# Replacements in a minibinder against an archaeal HEPN domain-containing protein

The target was a HEPN domain-containing protein from Archaea.

Target sequence: MSSASSRKAGKGELMLNEAIRDLEAGCFNKATGGFYFAVRWFAERLLFRLGAPVPRRDDKLANAIENVGAIEPAEILRTLYDLRLKADYSDLEVTSSEVIHAKKLALKAINELRQLLEKLGS

Starting binder sequence: SSSSSLSSSELRRMIPDIRYAIYRLERRLANGDADDDDDYADDDAARAATRRAIAELKRLLRILENQ

Predicted complex (target, then binder):
Amino acid sequence: MSSASSRKAGKGELMLNEAIRDLEAGCFNKATGGFYFAVRWFAERLLFRLGAPVPRRDDKLANAIENVGAIEPAEILRTLYDLRLKADYSDLEVTSSEVIHAKKLALKAINELRQLLEKLGS
Amino acid sequence: SSSSSLSSSELRRMIPDIRYAIYRLERRLANGDADDDDDYADDDAARAATRRAIAELKRLLRILENQ
Repeated sequence: MSSASSRKAGKGELMLNEAIRDLEAGCFNKATGGFYFAVRWFAERLLFRLGAPVPRRDDKLANAIENVGAIEPAEILRTLYDLRLKADYSDLEVTSSEVIHAKKLALKAINELRQLLEKLGS
Repeated sequence: SSSSSLSSSELRRMIPDIRYAIYRLERRLANGDADDDDDYADDDAARAATRRAIAELKRLLRILENQ
């Protein structure tokens, strides 16, 4: 029975777990980036699984998953991308409430994307 | 129950969106043009990717509609 090995955390899940730990440690900028890249991993995985183009540009990636029907994950990806820009390039600090919200959004998008991937793999 | 509370009914709400995605992708094939958002190097690769995506989305749609 290989379901235990297939249930092993993939890279996207590892990124998500690392982002959660960074948030708990108060590393808000790192956690923000981690949440964005975790969602991004699942978005790219969905497109790859579908055989669709996987754009390298962040704005095009959100459009691509929207175009295959993942509407809410696309909006979440756009929101997390904007927050990541603040975390990476702005003089303003990402607040704890912003990162907690980012976690909620990331969990929601990842849950939906993962379930789509599971249905496609059956 | 597990950490996820999403059910198959949540995924079924995506059915209209997936139908629309399939419709749009099929129109793209009929028009012969690659989407401006794709990163493929040539039109044959882009068309092949679109056909595969349509086939997988149709399979997904059947799974969701039969749940």

All structures and binding effects described here are computed estimates and would need confirming by experiment.

## 1. Leucine 60 to valine

Replacing binder leucine 60 with valine lowered predicted affinity relative to the template (the best design so far, here the starting binder). Leu60, in the second helix, had rested against target Leu116 and Leu120, whereas the variant could not be placed reliably on the target. Valine is shorter and less suited to helices, so it probably filled this hydrophobic site poorly.

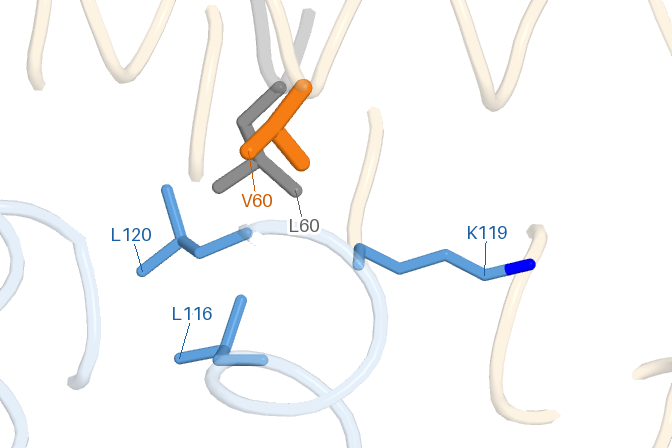
Leucine 60 to valine near target Leu116, Lys119 and Leu120, with the old side chain gray, the new one orange and target residues blue. Dashes in these pictures mark polar contacts in a single prediction; the text follows the consensus of the predictions, so the two can differ.

## 2. Aspartate 39 to glycine

The variant bearing aspartate 39 to glycine was predicted to bind about as well as the template. This loop aspartate had only grazed target Pro53 to Arg56, and glycine made no lasting contact, suggesting that the side chain contributed little. A new hydrogen bond from the backbone of binder Leu6 to target Gln115 brought no evident benefit.

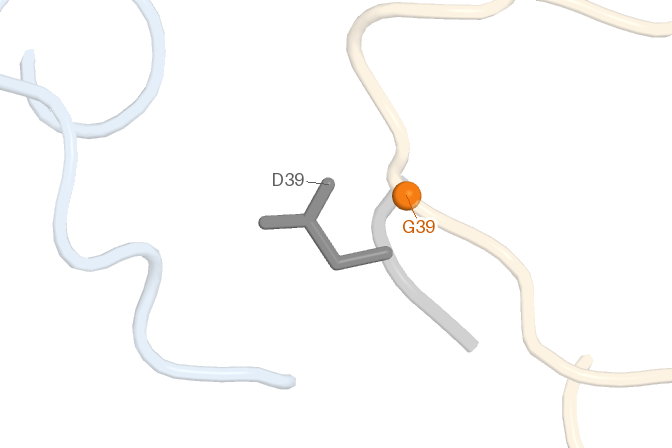
Aspartate 39 to glycine, with the old binder laid onto the new pose and no target residue close enough to draw.

## 3. Leucine 60 to glutamine

With leucine 60 changed to glutamine, the complex was expected to form far less readily than the template's. No dependable binding arrangement emerged. A polar amide between target Leu116 and Leu120 would give up water without finding side-chain hydrogen-bond partners, a likely source of the penalty.

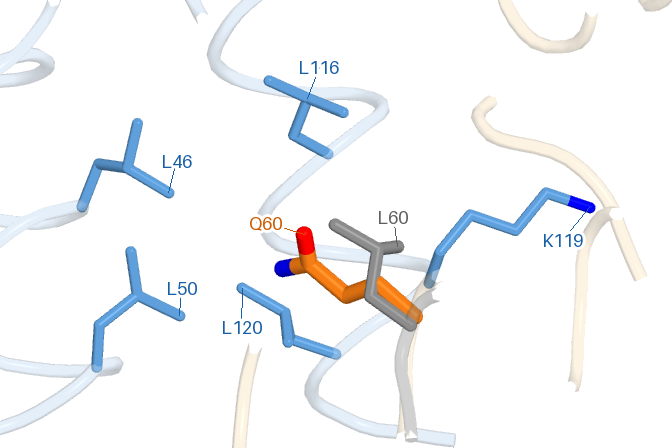
Leucine 60 to glutamine, with the variant laid onto the earlier design's pose near target Leu46, Leu50, Leu116, Lys119 and Leu120.

## 4. Leucine 11 to asparagine and alanine 21 to threonine

Changing leucine 11 to asparagine and alanine 21 to threonine sharply lowered predicted affinity relative to the template. In the binder's first helix, Leu11 had lain against target Gln115, Leu116 and Lys119, and Ala21 against target Val68. The variant's position on the target was uncertain. Lost hydrophobic surface at 11 or crowding at 21 could have been responsible, but the effects were not separated.

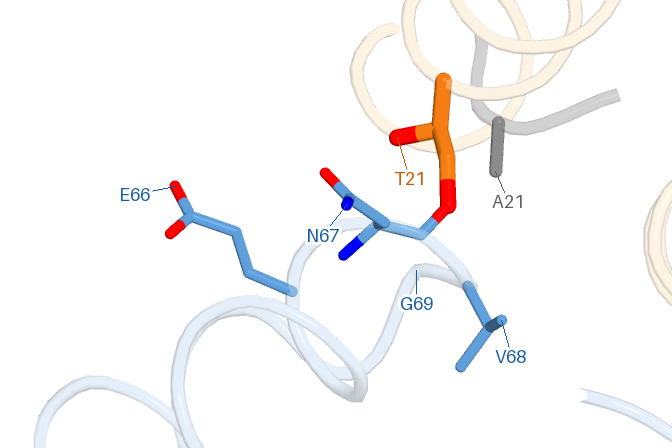
Alanine 21 to threonine beside target Glu66, Asn67, Val68 and Gly69.

## 5. Aspartate 39 to tyrosine

The variant carrying aspartate 39 to tyrosine matched the template, roughly, in modelled binding. Despite its large ring, tyrosine found no stable partner in place of aspartate's faint contacts. The backbone hydrogen bond between binder Ala53 and target Leu50 disappeared, as did the packing of binder Arg59 against target Leu120, without apparent cost.

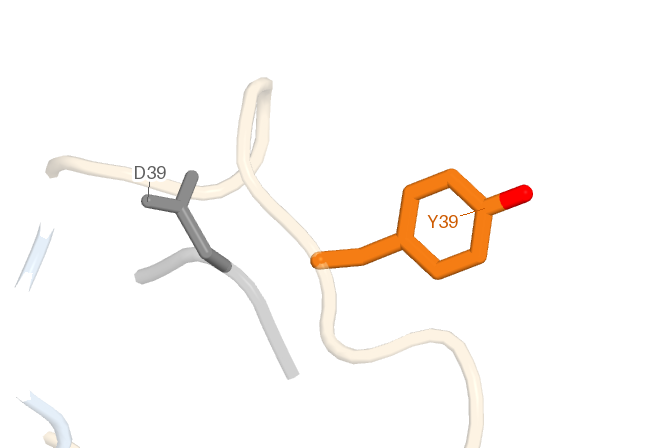
Aspartate 39 to tyrosine, with the old binder laid onto the new pose and no target residue within drawing range.

## 6. Leucine 6 to isoleucine and leucine 60 to methionine

After replacement of leucine 6 with isoleucine and leucine 60 with methionine, the complex was predicted to form less readily than the template's. Leu6, in the N-terminal loop, had contacted target Asn111, Glu112 and Gln115, while Leu60 had met target Leu116 and Leu120. The variant yielded no trustworthy pose. Both replacements kept hydrophobic character, suggesting that shape mattered at one or both positions.

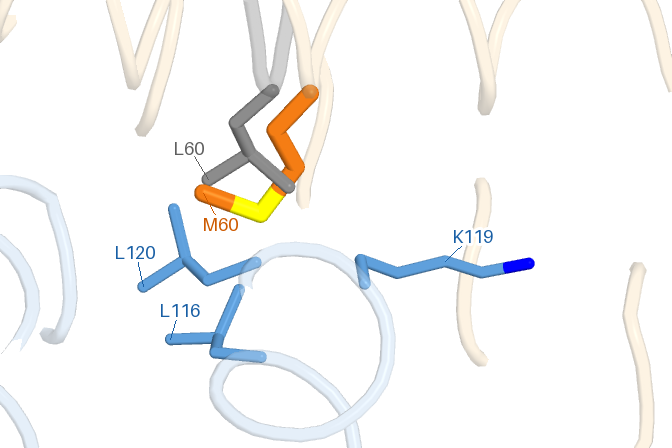
Leucine 60 to methionine near target Leu116, Lys119 and Leu120.

## 7. Arginine 59 to lysine

Changing arginine 59 to lysine left predicted affinity essentially at the template's level. Arg59, in the second helix, had lain against target Leu120 and hydrogen-bonded to its backbone. Lysine lost both interactions and kept a positive charge near target Arg49, so any repulsion presumably remained. Binder Asp37 also stopped packing against target Lys60. These contacts appeared dispensable.

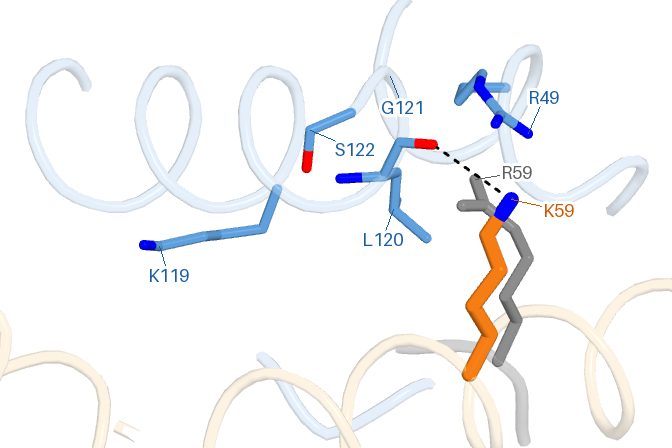
Arginine 59 to lysine near target Arg49, Lys119, Leu120, Gly121 and Ser122.

## 8. Serine 4 to valine and aspartate 39 to glutamine

The variant with serine 4 to valine and aspartate 39 to glutamine was expected to bind about as tightly as the template. In the N-terminal loop, Val4 lost serine's marginal contact with target Asn111. Gln39 formed a hydrogen bond to the backbone of target Val54, while the backbone bond between binder Ala53 and target Leu50 was lost. Exposed hydrogen bonds compete with water, which may explain why the exchange mattered little.

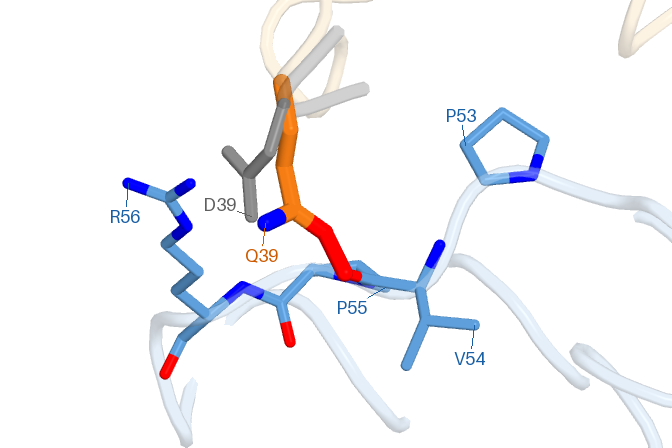
Aspartate 39 to glutamine beside target Pro53, Val54, Pro55 and Arg56.

## 9. Arginine 24 to tyrosine and alanine 49 to asparagine

With arginine 24 changed to tyrosine and alanine 49 to asparagine, the modelled complex formed less readily than the template's. Arg24, in the first helix, had hydrogen-bonded to target Asn67, and Ala49, in the second, had brushed target Leu50 and Gly51. The variant's binding mode was unresolved. Tyrosine may have been unable to reproduce the hydrogen bond, or asparagine may have weakened the helix.

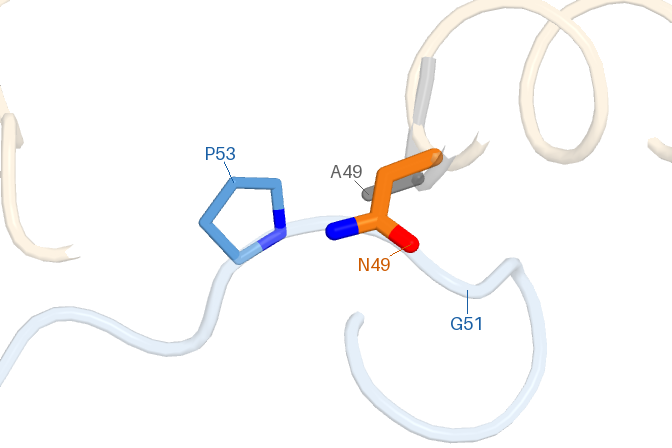
Alanine 49 to asparagine near target Gly51 and Pro53.

## 10. Alanine 53 to isoleucine

Replacing alanine 53 with isoleucine greatly raised predicted affinity relative to the template. Ala53, in the second helix, had interacted through a backbone hydrogen bond with target Leu50. Ile53 instead pressed against Ala52 in the adjoining target loop. The larger hydrophobic side chain probably filled space that alanine had left empty, outweighing a bond that earlier variants had lost harmlessly. This variant became the template.

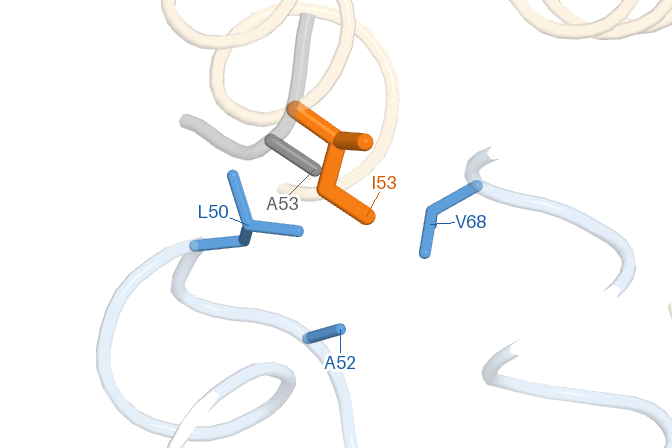
Alanine 53 to isoleucine among target Leu50, Ala52 and Val68.

## 11. Leucine 6 to phenylalanine

The variant bearing leucine 6 to phenylalanine was predicted to bind about as well as the new template. In that template, Leu6 no longer engaged the target consistently, and neither did Phe6 in the variant. There was apparently no contact for the ring to disturb.

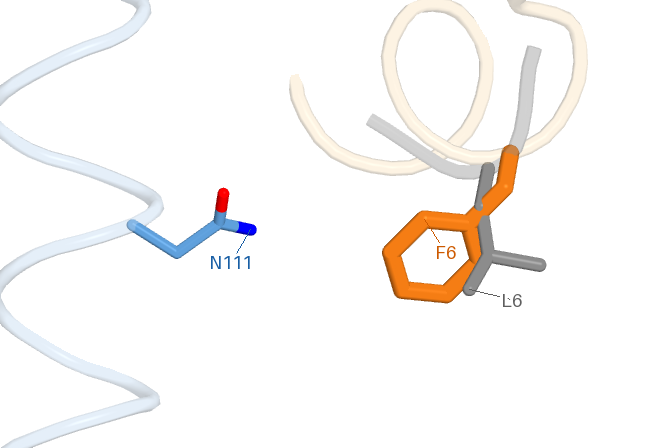
Leucine 6 to phenylalanine near target Asn111.

## 12. Serine 4 to aspartate

With serine 4 changed to aspartate, the complex was expected to form about as readily as the template's. Neither side chain held a contact with the target, so the added negative charge probably remained in solvent.

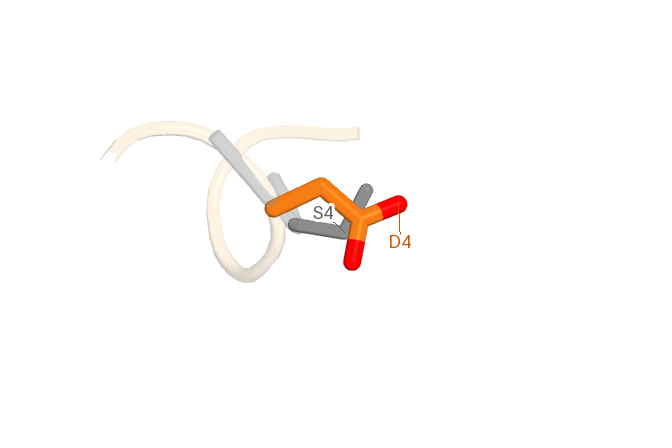
Serine 4 to aspartate, with no target residue near enough to be shown.

## 13. Aspartate 17 to serine and alanine 21 to glycine

Changing aspartate 17 to serine and alanine 21 to glycine, both in the first helix, lowered predicted affinity relative to the template. Ser17 preserved aspartate's contacts with target Gly69 and Ile71. Gly21 lost alanine's contact with target Val68 and only skimmed target Asn67. The missing methyl group and glycine's tendency to loosen helices offered a plausible explanation, although neither replacement was tested alone.

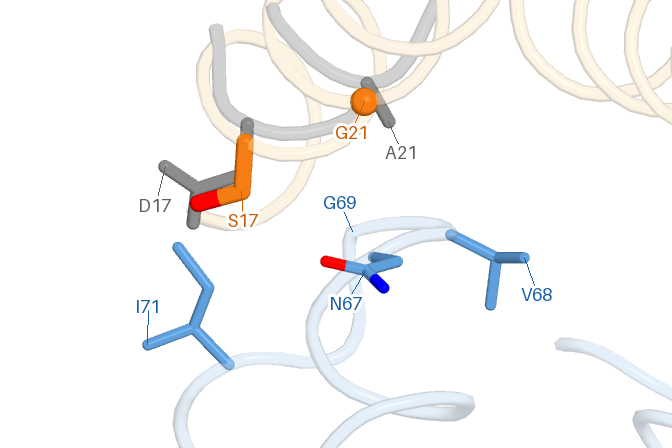
Aspartate 17 to serine and alanine 21 to glycine near target Asn67, Val68, Gly69 and Ile71.

## 14. Methionine 14 to isoleucine and alanine 49 to threonine

The variant carrying methionine 14 to isoleucine and alanine 49 to threonine was predicted to bind better than the template. In the first helix, Met14 had contacted target Ala70 and Leu116, whereas Ile14 lay against target Glu112. Thr49 extended alanine's light contact with target Gly51 to target Ala52 and Pro53.

Elsewhere, binder Leu6 gained contact with target Gln115 and binder Leu64 with target Lys119, while binder Leu11 lost its contacts with target Gln115, Leu116 and Lys119. The gain may have reflected this reseating and could not be assigned to either replacement. Both were carried into the next template.

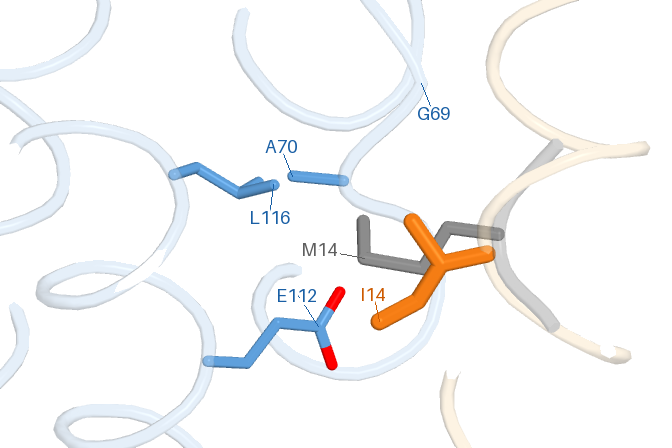
Methionine 14 to isoleucine near target Gly69, Ala70, Glu112 and Leu116.

## 15. Leucine 6 to phenylalanine

When leucine 6 was changed to phenylalanine in this template, the complex was predicted to form less readily. Leu6 had now been resting against target Gln115, a contact that Phe6 did not keep. Binder Leu64 also left target Lys119, although binder Leu11 regained target Gln115 and binder Ile14 reached target Leu116. Comparison with variant 11 suggested that this replacement carried a cost only when leucine had a contact to lose.

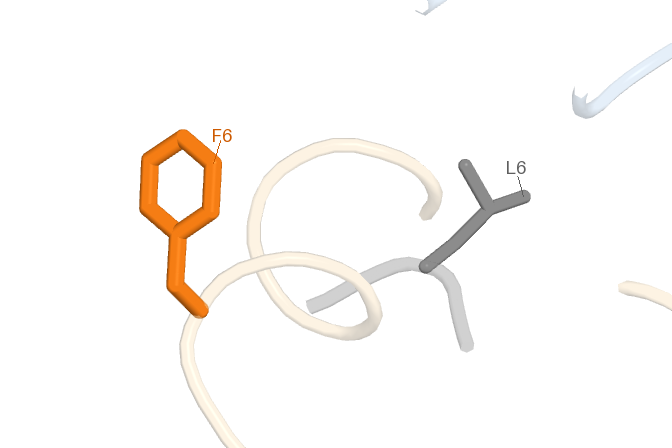
Leucine 6 to phenylalanine, with the old binder laid onto the new pose and no target residue close enough to appear.

## 16. Leucine 60 to glycine

Replacing leucine 60 with glycine lowered predicted affinity far below the template's. The side chain that had met target Leu116 and Leu120 was gone, and no reliable complex was obtained. Glycine probably left this hydrophobic site empty and destabilized the second helix as well.

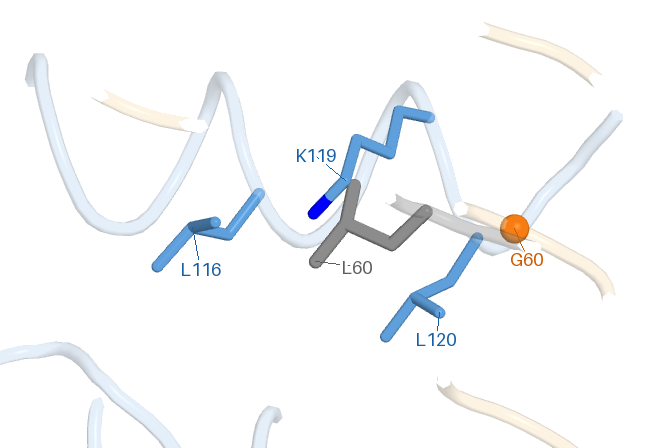
Leucine 60 to glycine near target Leu116, Lys119 and Leu120.

## Final design and what the predictions favored

The best design was variant 14, which combined alanine 53 to isoleucine, methionine 14 to isoleucine and alanine 49 to threonine. Its interface was modelled with confidence, and its predicted binding was far stronger than the starting binder's.

Final binder sequence: SSSSSLSSSELRRIIPDIRYAIYRLERRLANGDADDDDDYADDDAARATTRRIIAELKRLLRILENQ

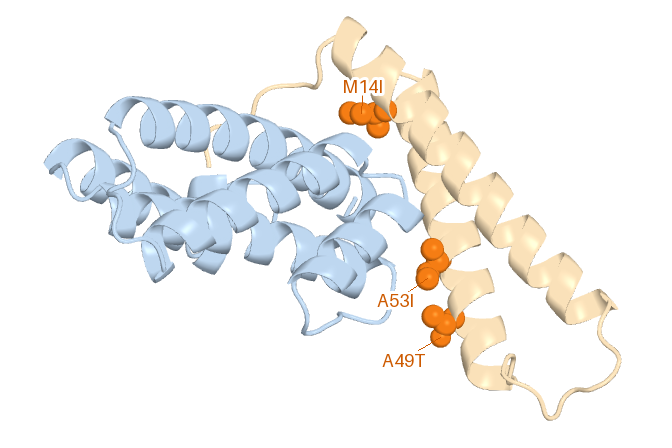
The final complex, with the target pale blue, the binder pale orange and side chains that differ from the start shown as orange spheres.

The predictions favored a hydrophobic face on the binder's second helix, with leucine at 60 against target Leu116 and Leu120 and the bulk of isoleucine at 53 against target Ala52. Binder Leu57, against target Leu50 and Val68, and binder Ile63 and Leu64, against target Lys119, completed this face but were never varied. Leucine was preferred to phenylalanine at binder position 6 when it reached target Gln115.

Paired replacements gave less direct support for alanine at 21 beside target Val68, arginine at 24 bonded to target Asn67, and isoleucine at 14 together with threonine at 49. The final model also held untested salt bridges from binder Arg13 to target Glu72 and from binder Glu56 to target Arg49. Replacements at binder positions 4, 39 and 59 made little difference.

The predictions argued most clearly against a smaller or polar side chain at binder position 60 and, more tentatively, against either enlarging or removing the methyl group at 21.